Scientist: How does a nanobody grip a surface where greasy side chains sit among charges of both signs? The target is a GAF domain-containing protein from Alphaproteobacteria.

Target sequence: MTAAKRDLTVQDVADVVALATESADPRQVYRAAERLAAETIGWRLFTVLRYVEPAQAVERLYSSDEAAYPVGGRKPLSKIATPHGAMEHGEAFLAATKDEVRRAFFDHELIFSLGITAILNVPIRHAARRLGTINLCGEEGMYGPAEIVRGRVLAGLLAPTLLMARD

Starting nanobody: QVQLVESGGGLVRTGGSLRLSCAASGSISGVFIFKWYRQAPGLQREWIATIISIEDLEYASSVEGRFTGSRENEETVYLYLNNLEPEDTAVYYCEVFDVKTRKTYWGQGTQVTVSS

Here is the predicted structure of the unmutated complex.
Amino acid sequence: MTAAKRDLTVQDVADVVALATESADPRQVYRAAERLAAETIGWRLFTVLRYVEPAQAVERLYSSDEAAYPVGGRKPLSKIATPHGAMEHGEAFLAATKDEVRRAFFDHELIFSLGITAILNVPIRHAARRLGTINLCGEEGMYGPAEIVRGRVLAGLLAPTLLMARD
Amino acid sequence: QVQLVESGGGLVRTGGSLRLSCAASGSISGVFIFKWYRQAPGLQREWIATIISIEDLEYASSVEGRFTGSRENEETVYLYLNNLEPEDTAVYYCEVFDVKTRKTYWGQGTQVTVSS
């Protein structure tokens, strides 16, 4: 069992809202979400992706491990496996076990070497428009219904920042 | 402990193509990620591609559609440079990141010069 996570508070939300509405540097908002996610959800790897609709691709906007997953990487939507379909409908995707991660992700050997055995992808959306995802990668047992709810709050907080991201 | 050798650079006309290669030797012991970077004179080094596996590749938007990476095996990767322009003139570097040790290794680079 991992260490107990603290509850998400109204003050936590207010602090991220302030950054999201006032900051000219989107990375400040992503870093705040990263820290809040660490304390209230847990992760070994935290990334934010956006959909680049003209290119039919996803692009990584933020990474807690740039050596493995650098910012700016684009991957065609045709190369994104299982989690994409569920997230198009606004549902979070959870691969809760190592076997589920192996089946869902092409890069699972890299993922396992990072100590990751569970993955939670949470869609970021606005007015039925898909904007991107928050991707939380950790160990079996870290993620369940409570973490999904907290992830949805974080995803909502990031939507304004993703709307401003350039194609 | 890991040594990288880039090759395949040279002088090419605008619109031309080159294939760069990067070969690793030494103690590569597990899962590793190859990356391609370039550095034009007077500019900062620019990441251009990540080769995670044979099937899992990522590109910077500046080269998407023109450059293609590939992985021959655990120790050798390629970068195909197509439709080259003078702005692509740079030293191209290969980097390997050993995920297990978290150590990063760089090659010495290979010069690509694109003439008008």
């Amino acid at each position: 069992m991992t260490a107990a996570k603290r509850d998400l508070t109204v003050q936590d939300v207010a602090d991220v809202v302030a950054l999201a509405t006032e900051s000219a540097d989107p990375r400040q908002v992503y870093r705040a979400a990263e820290r809040l996610a660490a304390e209230t959800i847990g992760w070994r790897l935290f990334t934010v992706l956006r959909y680049v609709e003209p290119a039919q691709a996803v692009e990584r906007l933020y990474s807690s491990d740039e050596a493995a997953y650098p910012v700016g990487g684009r991957k065609p939507l045709s190369k994104i496996a299982t989690p994409h379909g569920a997230m198009e409908h606004g549902e979070a995707f959870l691969a809760a076990t190592k076997d589920e991660v192996r089946r869902a992700f092409f890069d699972h050997e890299l993922i396992f070497s990072l100590g990751i055995t569970a993955i939670l992808n949470v869609p970021i959306r606005h007015a039925a428009r898909r904007l991107g995802t928050i991707n939380l990668c950790g160990e079996e047992g870290m993620y369940g219904p409570a973490e999904i709810v907290r992830g949805r709050v974080l995803a909502g907080l990031l939507a304004p920042t993703l709307l401003m991201a350039r194609d | 402990q890991v040594q990288l050798v880039e090759s395949g650079g040279g002088l090419v006309r605008t619109g031309g193509s080159l294939r760069l290669s990067c070969a690793a030797s030494g103690s590569i012991s597990g899962v590793f990620i190859f990356k391609w970077y370039r550095q034009a004179p007077g500019l900062q080094r620019e990441w251009i591609a990540t080769i995670i596996s044979i099937e899992d590749l990522e590109y910077a938007s500046s080269v998407e559609g023109r450059f293609t990476g590939s992985r021959e095996n655990e120790e050798t990767v390629y970068l195909y440079l197509n439709n080259l322009e003078p702005e692509d003139t740079a030293v191209y570097y290969c980097e390997v990141f050993d995920v297990k040790t978290r150590k990063t290794y760089w090659g010495q680079g290979t010069q690509v010069t694109v003439s008008s």

Colleague: The site combines a helix bearing L110 and L114, a loop running from acidic D65 through A67 and A68, and strands carrying basic R60, R74 and K75, with acidic D107 nearby. Numbering is sequential along each chain, not an antibody scheme. All structures and binding changes here are computed, and none is confirmed by measurement.

Scientist: The first round is F97->R in CDR3. Is that likely to make the binder stickier?

Colleague: No, likely far less sticky. F97 rests against the target's A67 and A68, whereas arginine yields no reliable pose. Those alanines probably suit a nonpolar ring, and they offer nothing to balance a charge.

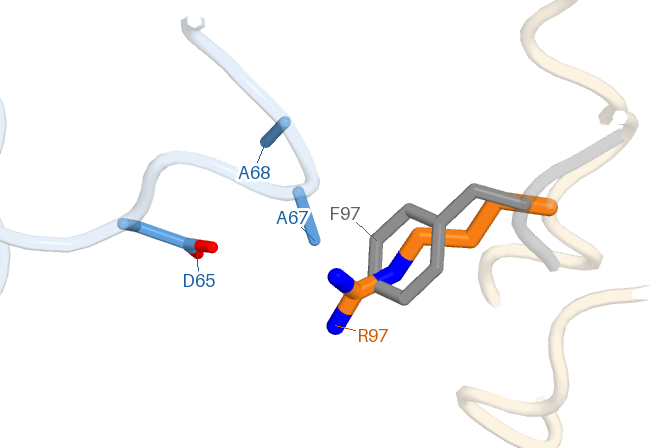
F97->R, overlaid on the earlier pose near target D65, A67 and A68, with the old side chain gray, the new one orange and target residues blue. In every panel, a dashed line is a polar contact in that particular model; the discussion ignores those that don't recur across predictions.

Scientist: Does Y59->L in CDR2 bind more tightly than the working design?

Colleague: No, about as tightly in the prediction, so Y59 stays. Both residues hydrogen-bond to the target's R74 backbone to backbone, which presumably makes the side chain matter little.

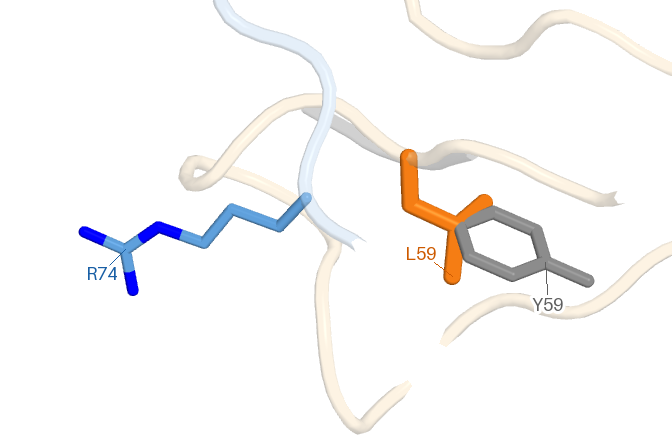
Y59->L beside target R74.

Scientist: Does I33->Y in CDR1 sacrifice binding strength?

Colleague: Yes, a great deal of predicted strength. I33 nestles against the target's A68 and L110, but the tyrosine variant cannot be placed with confidence. A large ring with a polar tip may not fit there.

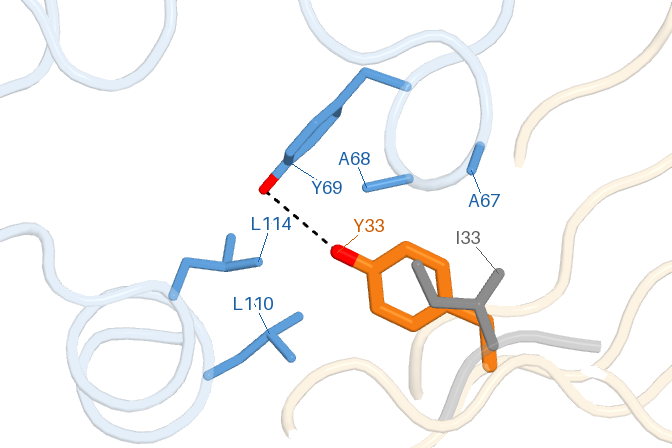
I33->Y among target A67, A68, Y69, L110 and L114.

Scientist: How would you rate I52->L in CDR2?

Colleague: Beneficial, most likely, and it enters the working design. Isoleucine touches the target's L110, while leucine also reaches Y69. Branching farther from the backbone may fit this nonpolar surface better.

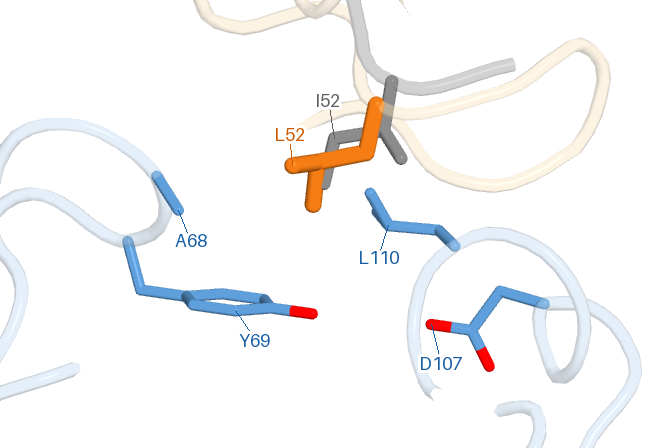
I52->L with target A68, Y69, D107 and L110.

Scientist: Is D56->Y, also in CDR2, going to bind worse?

Colleague: Yes, far worse by prediction, so D56 stays. Aspartate forms a salt bridge with the target's K75, though it sits near the like-charged D107. Tyrosine lies against both and hydrogen-bonds to K75. However, the salt bridge goes, binder L52 leaves Y69, and binder E58 stops packing against K75. Those losses may outweigh the gains.

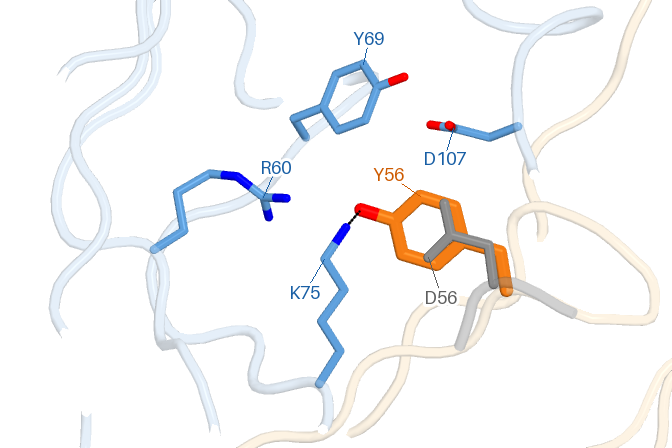
D56->Y with target R60, Y69, K75 and D107.

Scientist: Is E58->R, in the same loop, likely to make it stickier?

Colleague: No, likely much less sticky. In the working design, E58 forms salt bridges with the target's R60 and K75. Arginine gives no dependable pose, plausibly because it brings positive charge to an already positive patch.

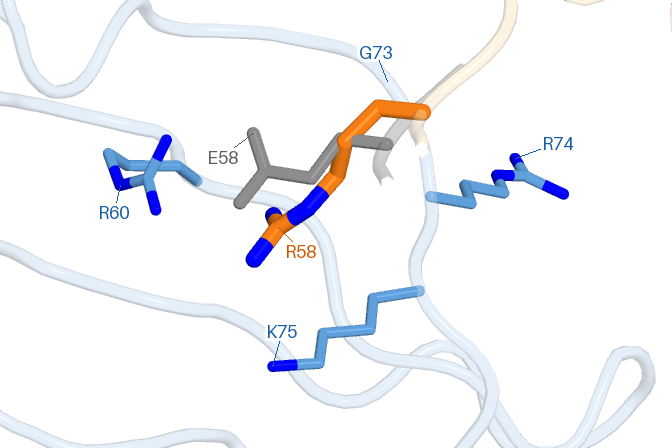
E58->R with target R60, G73, R74 and K75.

Scientist: Does L52->N bind more tightly than the working design?

Colleague: No, less tightly in the model, so leucine remains. Asparagine still touches the target's L110 but loses Y69. A polar amide is probably a poorer partner for that greasy surface.

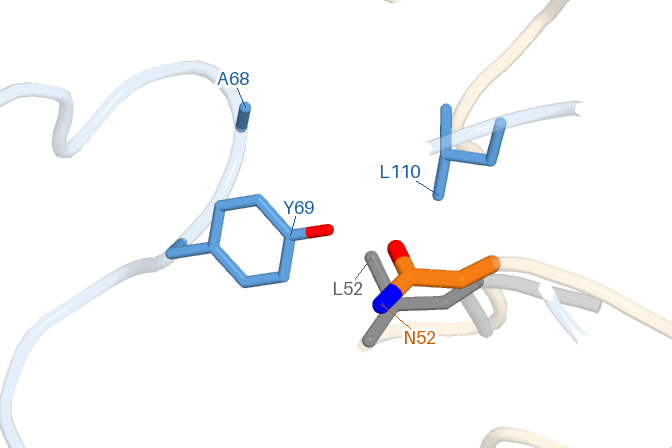
L52->N with target A68, Y69 and L110.

Scientist: Does D56->H sacrifice strength?

Colleague: No, predicted strength is roughly preserved, and D56 stays. Histidine gives up the salt bridge to the target's K75, but touches K75 and D107 and hydrogen-bonds to D107. Binder E58 also loses its packing against K75. Relieving the like-charge pairing may offset these losses.

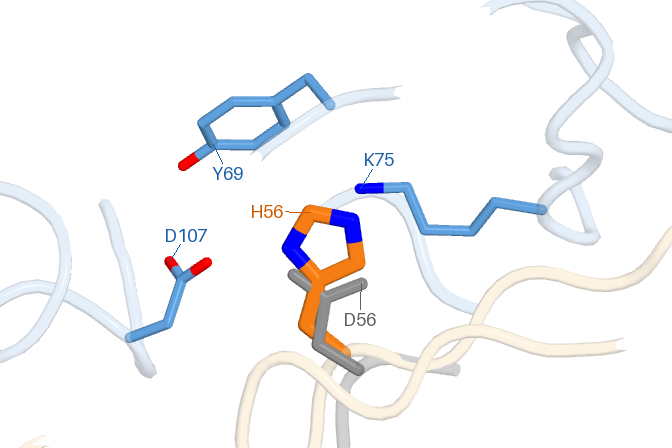
D56->H with target Y69, K75 and D107.

Scientist: How do you rate R102->E in CDR3?

Colleague: Very harmful, most likely. R102 forms a salt bridge with the target's D65, and with glutamate no convincing pose emerges. Attraction presumably turns into repulsion, so arginine stays.

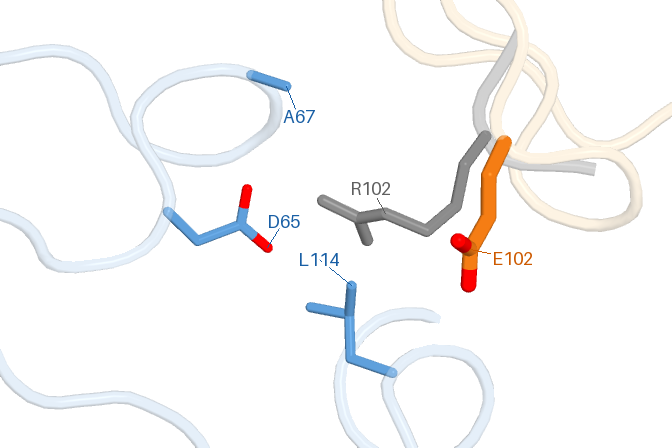
R102->E, overlaid on the earlier pose near target D65, A67 and L114.

Scientist: This round combines D56->S, E58->Y and Y59->S. Is it going to bind worse?

Colleague: Yes, it is predicted to, and none is kept. S56 only grazes the target's K75 and D107. Y58 hydrogen-bonds to R60 and lies along G73, R74 and K75, while S59 retains the backbone bond to R74. Binder T50 gains contact with P70 as W47 loses it, and K35 loses a bond to the target's E66 backbone. Giving up the salt bridges from 56 and 58 is a plausible cause, but no single swap can be blamed.

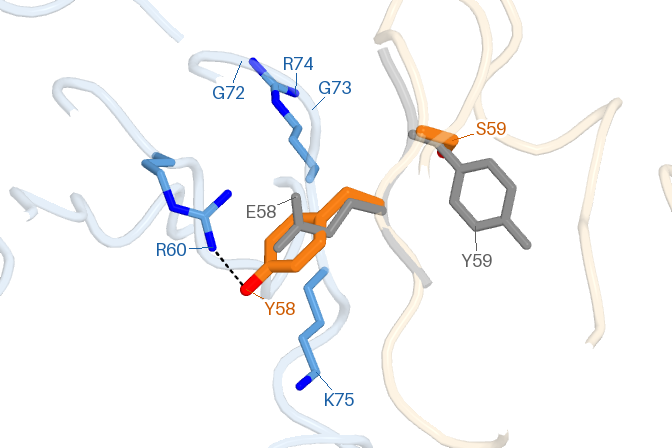
E58->Y and Y59->S with target R60, G72, G73, R74 and K75.

Scientist: Are I33->L, I54->E and D56->Y together likely to make it stickier?

Colleague: Yes, likely far stickier, and all three join the working design. L33 keeps isoleucine's contacts with the target's A68 and L110. Neither residue at CDR2 position 54 touches the target steadily. Y56 hydrogen-bonds to K75 and lies against K75, D107 and now F106. Binder L52 trades Y69 for D107 and F97 gains contact with A68, while K35 loses its bond to E66 and E58 its packing on K75.

Since D56->Y alone fares badly, one or both companions seem to change how the ring is accommodated. The contacts don't reveal which.

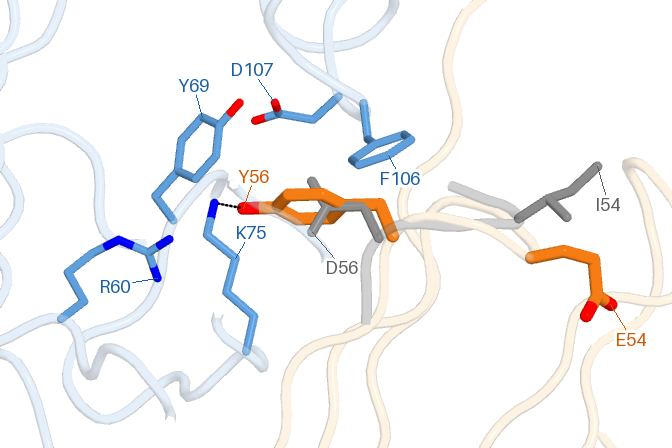
D56->Y and I54->E with target R60, Y69, K75, F106 and D107.

Scientist: Does Y56->E bind more tightly than this working design?

Colleague: No, far less tightly in the prediction, so tyrosine stays. Glutamate bridges to the target's K75, touches F106 and bonds to the D107 backbone, but brings negative charge back beside D107. Binder E58 regains its K75 salt bridge and L52 returns to Y69, yet L52 leaves D107, and both L52 and V31 leave L110. The added salt bridges apparently cannot repay that lost packing.

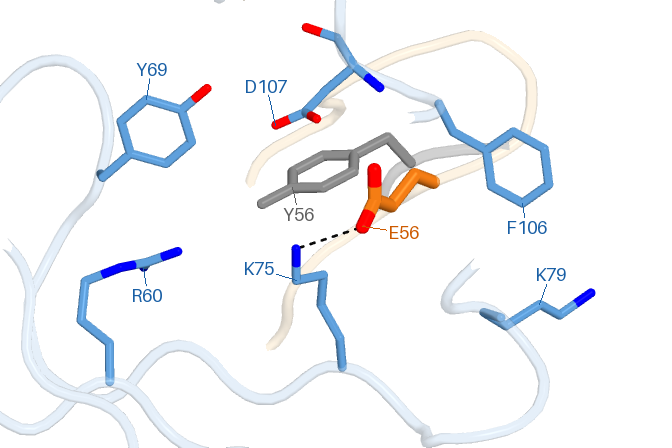
Y56->E with target R60, Y69, K75, K79, F106 and D107.

Scientist: Do L33->T, Y56->F and F97->H together sacrifice strength?

Colleague: Yes, heavily by prediction, and none is adopted. T33 leaves the target's A68 and merely brushes L110. F56, lacking the hydroxyl, loses the K75 hydrogen bond and retains only D107. H97 has no stable contact. Binder K35 picks up P70, but V31 leaves S113. Packing thins at all three swapped positions, so their shares are unclear.

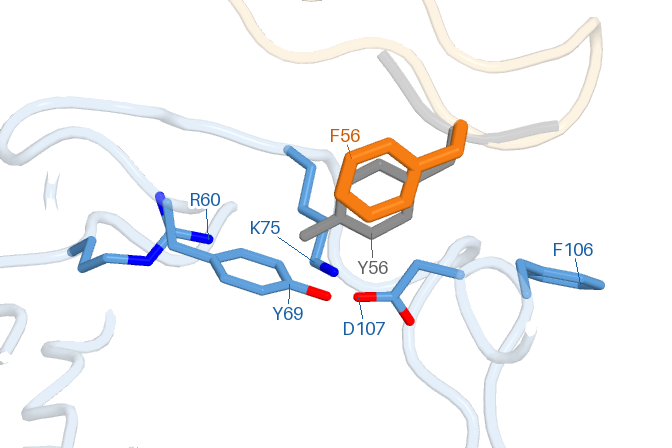
Y56->F with target R60, Y69, K75, F106 and D107.

Scientist: How would you rate T50->S in CDR2?

Colleague: Beneficial, most likely, and it is carried forward. Both residues just skim the target's P70. Elsewhere, binder V31 gains E109 and E58 loses G73. Removing a methyl may let the binder settle differently, but the contacts give no clear explanation.

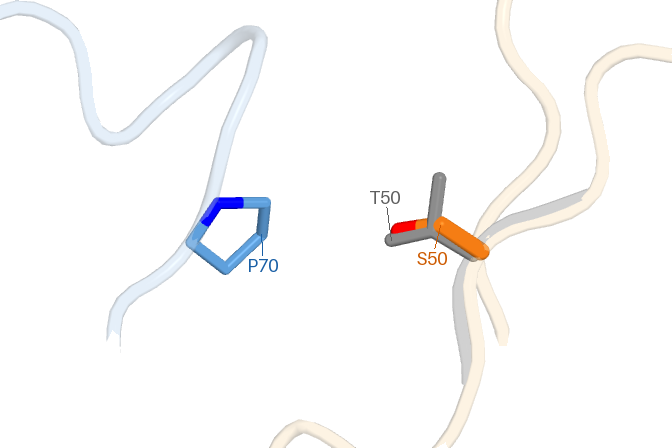
T50->S beside target P70.

Scientist: Is a variant with E54->P, Y56->N and L57->I, all in CDR2, going to bind worse?

Colleague: Yes, far worse in the model, so the working design stands. Position 54 still makes no lasting contact, and I57 grazes only the target's K75, where leucine also grazed R74. N56 keeps the K75 hydrogen bond but loses F106 and D107. Binder L52 shifts from D107 to Y69, S53 meets D107, and V31 leaves E109. The missing ring could matter, as could proline's constraint on the loop.

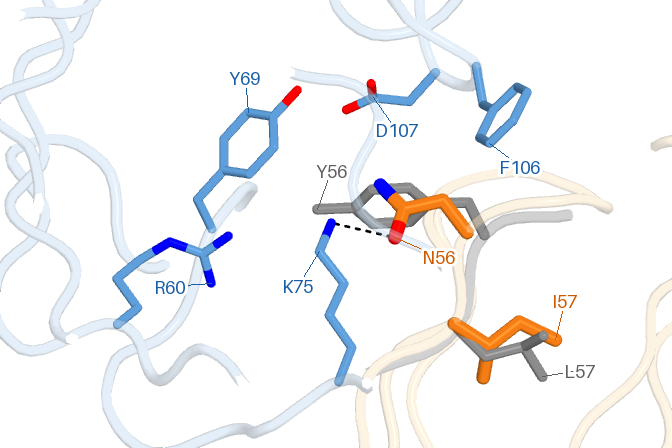
Y56->N and L57->I with target R60, Y69, K75, F106 and D107.

Scientist: Which design comes out best overall?

Colleague: The one carrying I33->L, T50->S, I52->L, I54->E and D56->Y. It is predicted to bind far better than the start, with a confidently modelled interface.

Final nanobody: QVQLVESGGGLVRTGGSLRLSCAASGSISGVFLFKWYRQAPGLQREWIASILSEEYLEYASSVEGRFTGSRENEETVYLYLNNLEPEDTAVYYCEVFDVKTRKTYWGQGTQVTVSS

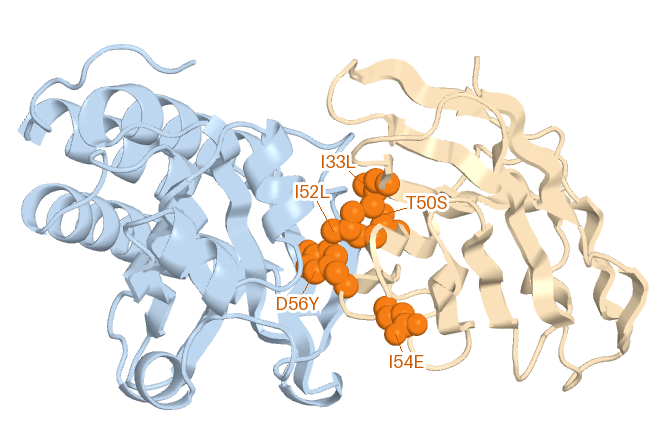
The final complex, with the target pale blue, the binder pale orange and side chains that differ from the start as orange spheres.

Scientist: So what does this target want from a binder?

Colleague: The predictions favor nonpolar side chains against its alanines and helix: binder L33 on A68, F97 on A67 and A68, and L52 on L110. They favor matched charges too, with binder E58 facing R60 and R102 facing D65. Tyrosine at 56, spanning K75, F106 and D107, is favored only alongside the swaps at 33 and 54. Serine is preferred to threonine at 50, while 59 bonds through its backbone and tolerates leucine.

Other modelled contacts go untested by swaps: binder V31 and V99 on the helix, W47 on P70, G72 and G73, K35 bonding to the A67 backbone, E55 pairing with K79, and E64 with R74.

The predictions argue against reversing the charge at 58 or 102, and against arginine at 97, tyrosine at 33, asparagine at 52, or glutamate in place of a well-seated Y56.